The target, a YCII-related domain-containing protein from Pseudomonadota: MYFILLTFAEQKGRLAEFLDGHKAWLQQGFEDGVFLAAGSMTDGEGGAILAVGESEEDLFARVAQDPFVTGGVVEPEIIGVAPTMMDPRLDFLRGGE

The starting design, a 63-residue minibinder: NSNRREYSPEEREAIIALGKELIERAAQGDEEARKQFEELIDQLGEDDQNKLLTEFIDVYLAQ

Here is the predicted structure of the unmutated complex.
């Protein structure tokens, strides 16, 4: 499984221009069954996504299509985690987003 | 330092409300709204920019 960190970057002041595209990109990731959860980091530095079901290489390609990434609003970091324990229904912990 | 600005609750609510209106119009291609949003954000220190950008995104995505 992967954690995707989207940290505010040089063009963050332009986020409004890319926000619809970013929302649609998120929705597509959920529809494809790749994204399980998305939310804001509590320190205010950006957002995070929990992703599964793709290789790291395919996930990099997917993340590169995010309008926030191509527009310079955020910089992505992908962290691979080999879980030793996992509940298959992870998202229920967040109150049904 | 400009990165650590204090806002009253009323001031913060007003900035969020204005930012939300500007974000909605800018996301639909309104270039003047985008410029106004950038000017609004430029007036803030970096930590305040990030917190308010996060709030604007959260509000928009929840719609």
């Amino acid at each position: 499984m992967y954690f995707i960190l989207l940290t505010f970057a040089e063009q963050k002041g332009r986020l409004a221009e890319f926000l619809d595209g970013h929302k649609a990109w998120l929705q597509q990731g959920f529809e494809d069954g790749v994204f399980l959860a998305a939310g804001s980091m509590t320190d205010g530095e950006g957002g995070a996504i929990l992703a599964v079901g793709e290789s790291e290489e395919d996930l990099f390609a997917r993340v590169a299509q995010d309008p926030f990434v191509t527009g310079g609003v955020v910089e992505p970091e992908i962290i691979g985690v080999a879980p030793t324990m996992m509940d298959p229904r992870l998202d229920f912990l967040r109150g049904g987003e | 330092n400009s990165n650590r600005r204090e806002y009253s609750p009323e001031e913060r609510e007003a900035i969020i409300a204005l930012g939300k209106e500007l974000i909605e119009r800018a996301a639909q291609g309104d270039e003047e709204a985008r410029k106004q949003f950038e000017e609004l954000i430029d007036q803030l220190g970096e930590d305040d920019q990030n917190k308010l950008l996060t709030e604007f995104i959260d509000v928009y995505l929840a719609q």

The site combined hydrophobic side chains with polar and charged ones, and the binder met it with its third helix. Binder L53, I57, Y60 and L61 covered a patch including target F8, L15, L19 and L26. Binder E46 formed a salt bridge with target K12, while N50, D58 and Y60 hydrogen-bonded to target K12, S40 and D20, respectively.

All structures and binding outcomes here were computed, with no experiment behind them. Each mutant was built on and compared with the reference, meaning the best design up to that point.

Introducing Q49L and N50G in helix 3 was predicted to lower binding. Position 49 only grazed target K12 either way. Glycine, however, gave up the asparagine's hydrogen bond to K12 and most of its packing on target F8, which new contacts from binder T54 apparently did not repay.

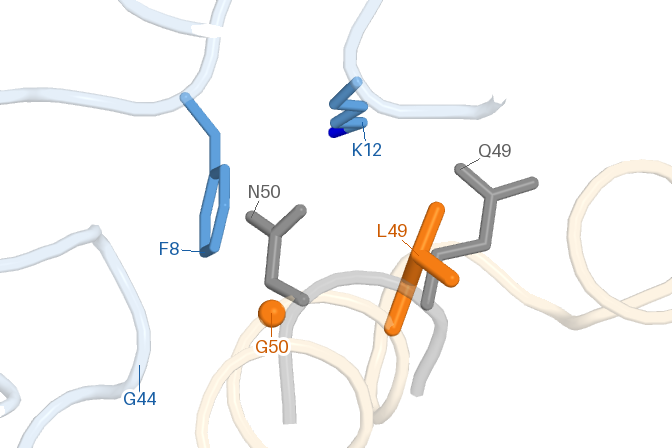
Q49L and N50G near target F8, K12 and G44, with old side chains gray, new ones orange and target residues blue. Dashes in these pictures mark polar contacts in a single prediction; the text counts only contacts that most of the models share.

Together, A26W, Y60W and L61Y were expected to weaken binding greatly. No reliable pose emerged. Binder Y60 and L61 had rested against target L19, D20, K23 and L26, where bulkier rings may not have fitted, though the tryptophan in helix 1 could also have contributed.

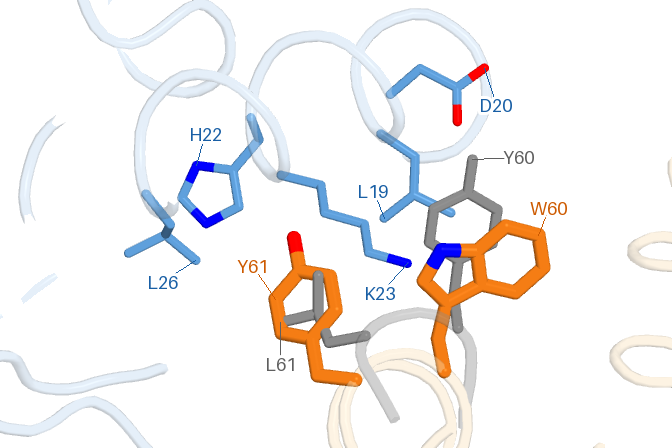
Y60W and L61Y near target L19, D20, K23 and L26.

The model suggested that N50Y hindered recognition of the target. Tyrosine lay against target F8, K12, G44 and E45 but lacked the hydrogen bond to K12. Broader packing seemed a poor trade for that polar link.

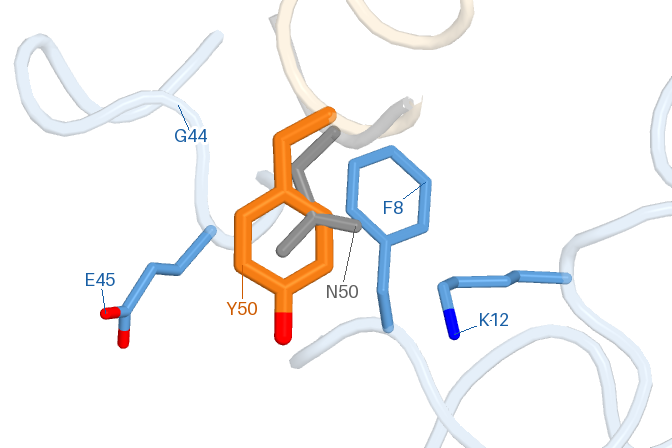
N50Y beside target F8, K12, G44 and E45.

In A27V versus the reference, the predicted advantage went to the mutant, which became the new reference. Neither side chain at this helix 1 position touched the target steadily, so the contacts did not explain the gain.

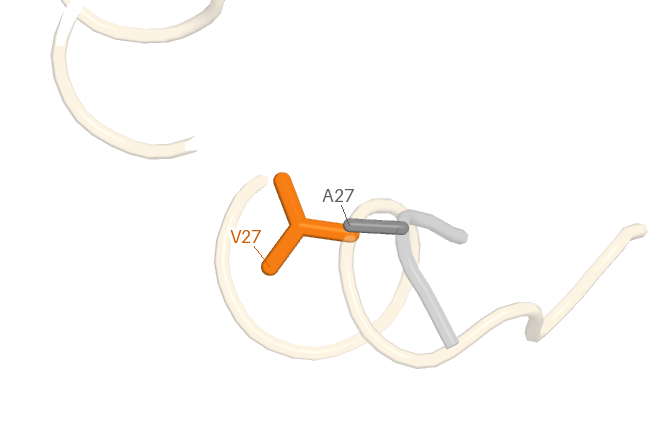
A27V, with the old binder overlaid on the new pose.

With L53Y and Y60A, computed affinity was roughly maintained, and the reference stayed. Tyrosine 53 kept leucine's contacts and added target G13. Alanine 60 lost the hydrogen bond to target D20 but retained contact with L19 and a backbone hydrogen bond to K23. A gain and a loss may have cancelled.

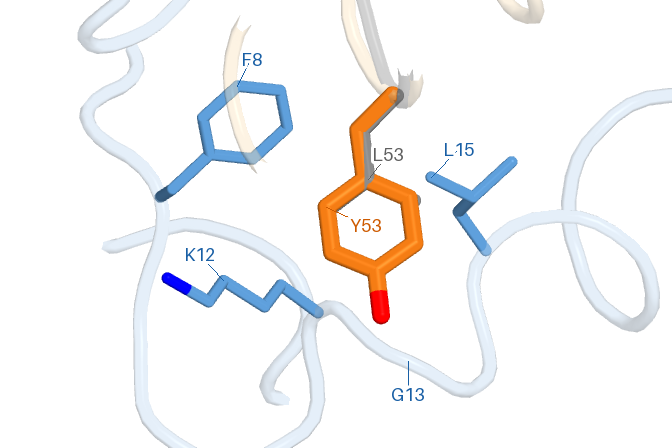
L53Y among target F8, K12, G13 and L15.

With F37H in helix 2, the binder's modelled hold loosened. Phenylalanine had made no lasting target contact, and histidine only brushed target G13. Binder R34 and F56 both lost contact with target A16, hinting that the more polar ring had disturbed how the helices sat.

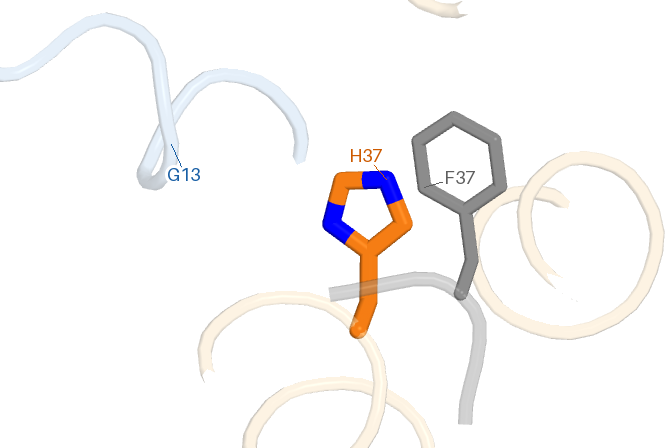
F37H near target G13.

Introducing N50W was predicted to lower binding sharply. The binder could not be placed with confidence. Tryptophan probably struggled to fit where the small amide had touched target F8 and hydrogen-bonded to K12.

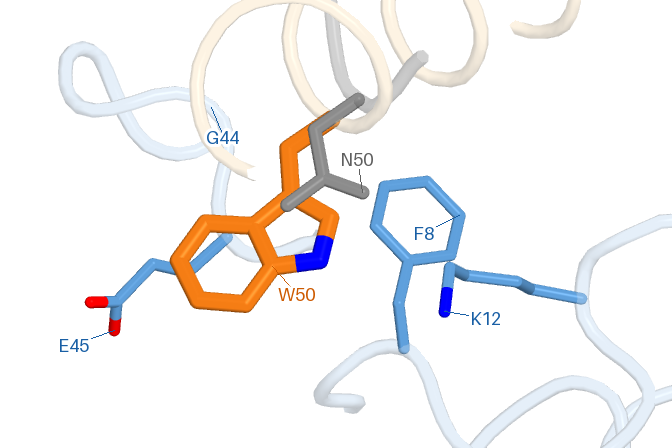
N50W beside target F8, K12, G44 and E45.

The helix 3 trio T54Y, F56Y and D58G was expected to weaken binding severely. Tyrosine 54 gained packing and hydrogen bonds to the backbone of target L6 and G46. But position 56 lost target A16, and glycine, which tends to destabilize helices, removed the hydrogen bond to target S40. Their separate costs were unknown.

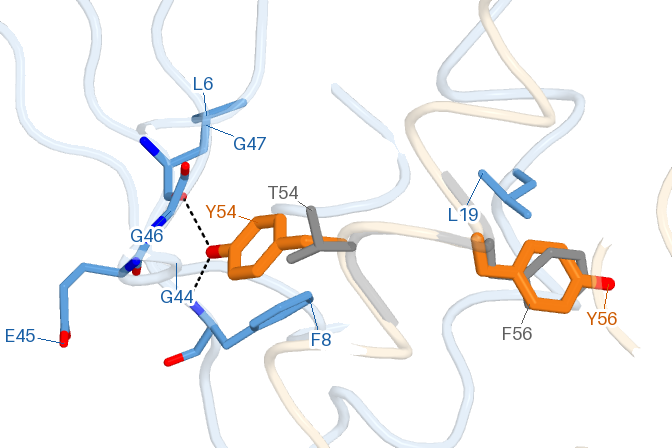
T54Y and F56Y with target L6, F8, L19 and G44 to G47.

The model suggested that F56D with L61V strongly hindered recognition, and it found no dependable pose. Aspartate put a charge where phenylalanine had covered target L15, A16 and L19, while valine shortened the side chain facing target K23 and L26. Both plausibly eroded hydrophobic packing.

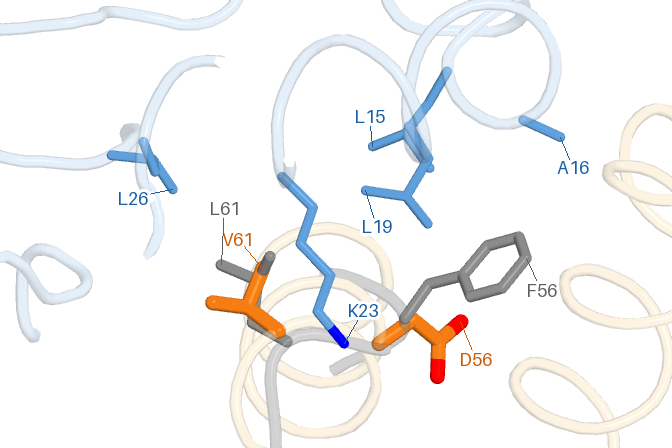
F56D and L61V near target L15, A16, L19, K23 and L26.

In D58F versus the reference, the reference had a large predicted advantage. Phenylalanine exchanged the hydrogen bond to target S40 for packing around target L26, A38 and I49. The pose shifted, and binder F56 left target A16 and L19, so the new patch apparently came at the established interface's expense.

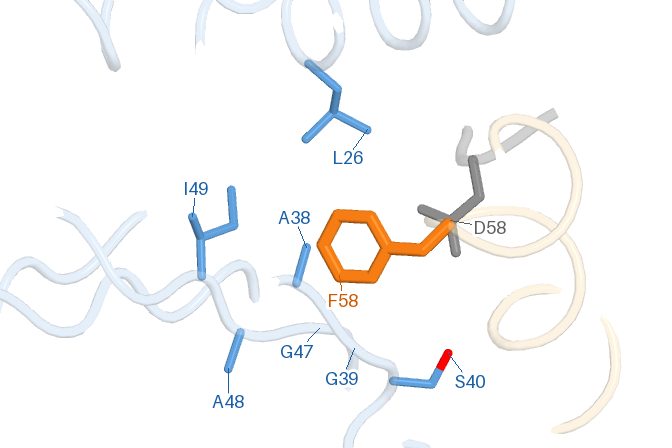
D58F near target L26, A38, S40 and I49, with the old binder overlaid on the new pose.

With Q63V at the binder's C-terminus, computed affinity worsened greatly. Glutamine had merely skimmed target K23, and valine made no steady contact. Farther away, contacts rearranged and binder E46 lost its salt bridge to target K12. That may have mattered, but nothing local explained so large a drop.

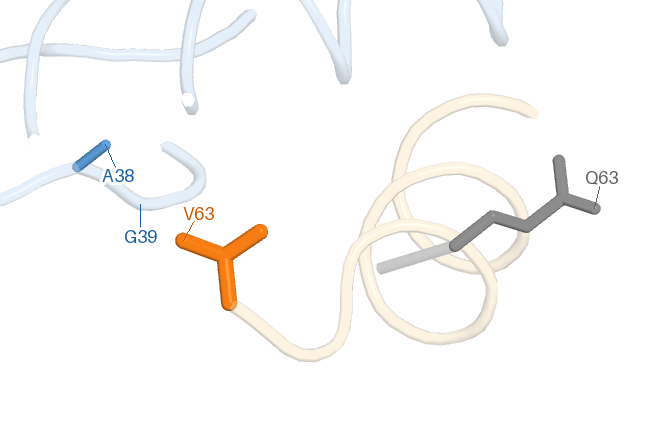
Q63V with target A38 and G39, the old binder overlaid on the new pose.

With I23V and I57T, the modelled hold tightened greatly, and both joined the reference. Valine 23, in helix 1, lightly touched target A16 and L19. The smaller, more polar threonine 57 met target L19, whereas isoleucine had met F8, L15 and F68.

Binder A26 and F37 now reached target A16, and binder R34 moved to target E17, while binder F56 lost contacts. The smaller side chains may have let helices 1 and 2 settle onto the target, though neither replacement was tested alone.

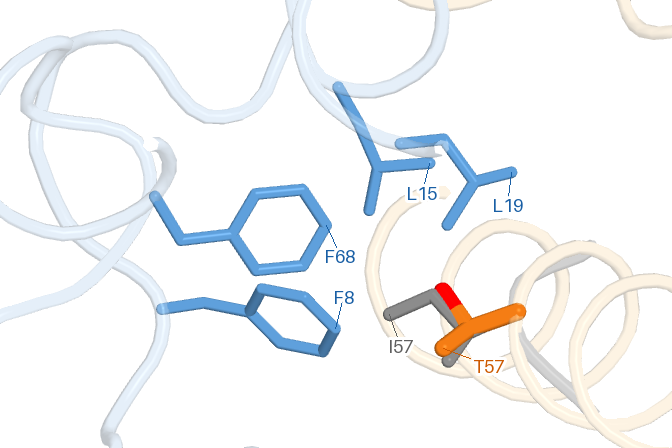
I57T among target F8, L15, L19 and F68.

Introducing E6P and F37H was predicted to lower binding steeply. Position 6, in a loop, made no steady target contact either way. Histidine lost phenylalanine's packing on target A16, binder E38 and I41 left target G13, and E38 ended up near target E17, a potentially repulsive pairing of negative charges.

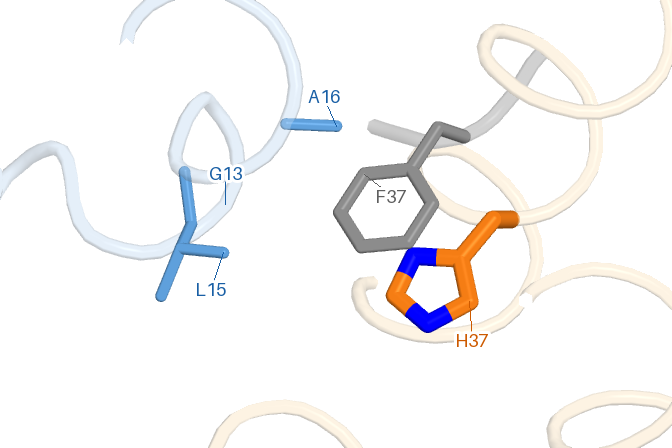
F37H near target G13, L15 and A16.

Combined, I15V, L18R and V59W were expected to improve binding, and all three were carried into the reference. None of these positions, two in helix 1 and one in helix 3, had a lasting target contact before or after. Any benefit was presumably indirect.

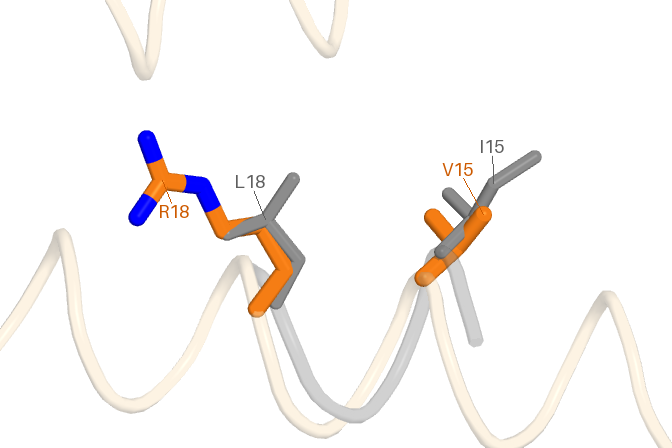
I15V and L18R on the binder.

The model suggested that F37H with E46D hindered recognition. The shorter aspartate preserved the salt bridge to target K12, but histidine kept only target A16 where phenylalanine had also covered L15. Binder D47 also came close to the like-charged target E45.

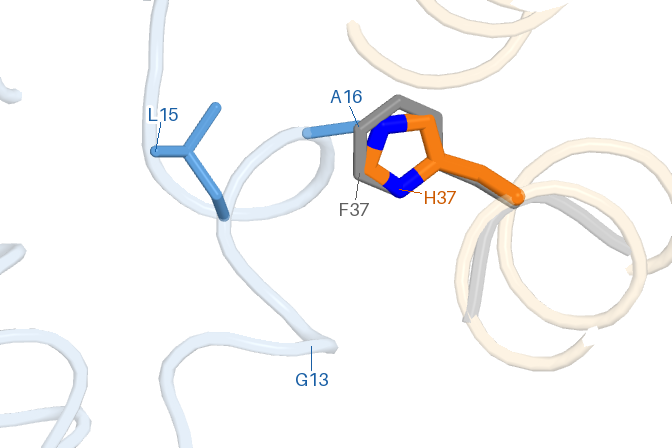
F37H beside target G13, L15 and A16.

N1S and Q43G versus the reference came out as roughly a predicted tie, and neither was kept. The N-terminus and position 43 in helix 2 had no steady target contacts to lose, and gained none.

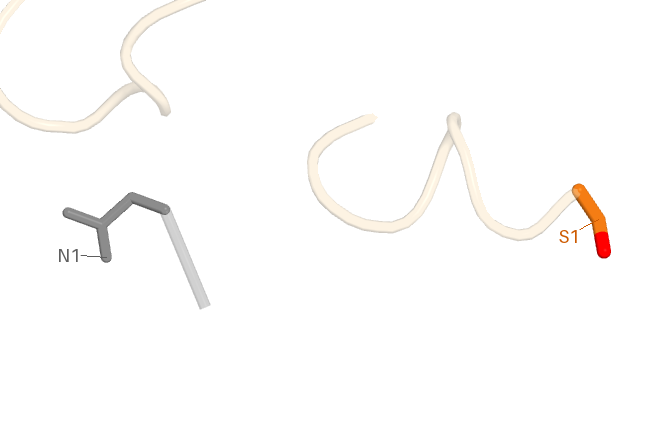
N1S, with the old binder overlaid on the new pose.

With I16L, E24A and F37H, computed affinity worsened. The two helix 1 positions stayed out of the interface, while histidine again touched target A16 without L15. That fitted a preference for a nonpolar ring beside these aliphatic residues.

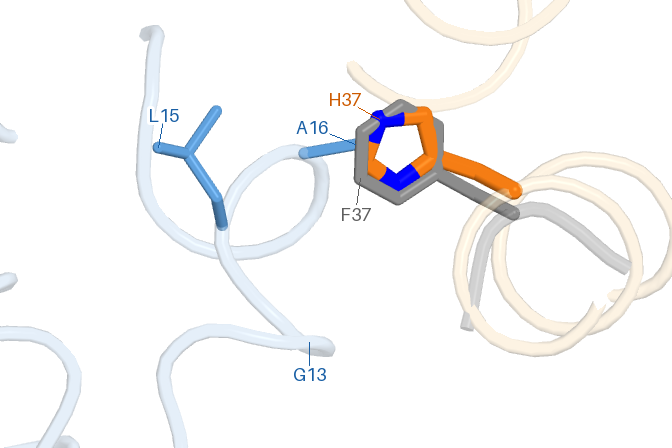
F37H with target G13, L15 and A16.

With V27N and N50M, the modelled hold loosened. Binder V27 by now rested on target D20, and asparagine added a hydrogen bond to that residue's backbone. Methionine still touched target F8 but dropped the hydrogen bond to K12, a likely cost given the earlier replacements there.

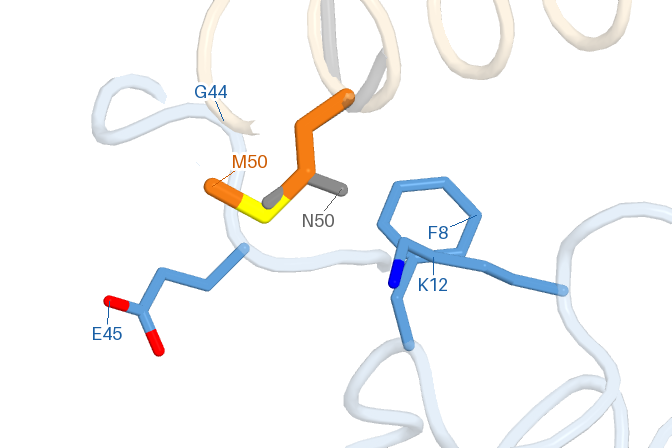
N50M beside target F8, K12, G44 and E45.

Introducing F37L, Q49Y and N50Y was predicted to lower binding drastically, leaving no trustworthy pose. Leucine replaced the ring on target L15 and A16, and two tyrosines replaced the amides touching target K12. Crowding near that lysine was one possible cause.

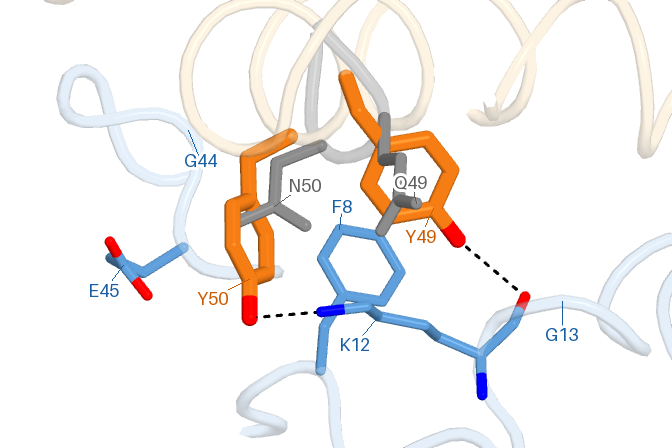
Q49Y and N50Y near target F8, K12, G13, G44 and E45.

The best design overall: NSNRREYSPEEREAVIARGKELVERAVQGDEEARKQFEELIDQLGEDDQNKLLTEFTDWYLAQ

It carried I15V, L18R, I23V, A27V, I57T and V59W. It was predicted to bind far better than the start, through a confidently modelled interface involving all three helices.

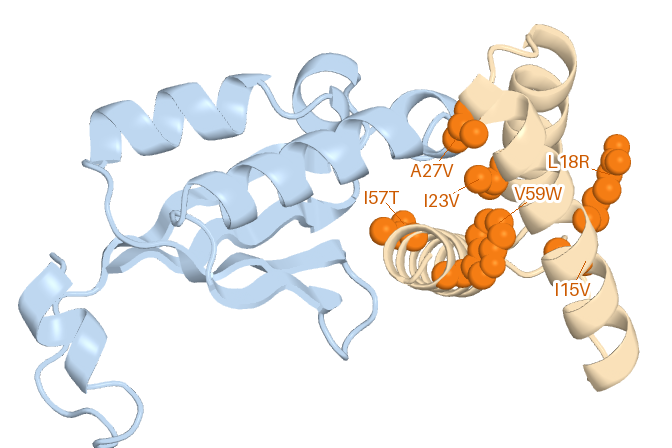
The final complex, with the target pale blue, the binder pale orange and side chains that differ from the start as orange spheres.

For this target, the predictions favored hydrophobic packing flanked by compact polar side chains. On helix 3, that meant an acid at 46 and asparagine at 50 for target K12, leucine at 53 for target F8 and L15, aspartate at 58 for target S40, and leucine at 61 for target K23 and L26. Tyrosine 60 spanned target L19, D20 and K23, although alanine was tolerated alongside L53Y.

They also favored valine at 23 paired with threonine at 57, and support from the other helices: alanine 26 on target A16, valine 27 on target D20, arginine 34 salt-bridged to target E17, and phenylalanine 37 on target L15 and A16. They disfavored histidine at 37, aromatic rings at 50, phenylalanine at 58 and valine at 63. At positions 50 and 58, extra packing never made up for a lost hydrogen bond.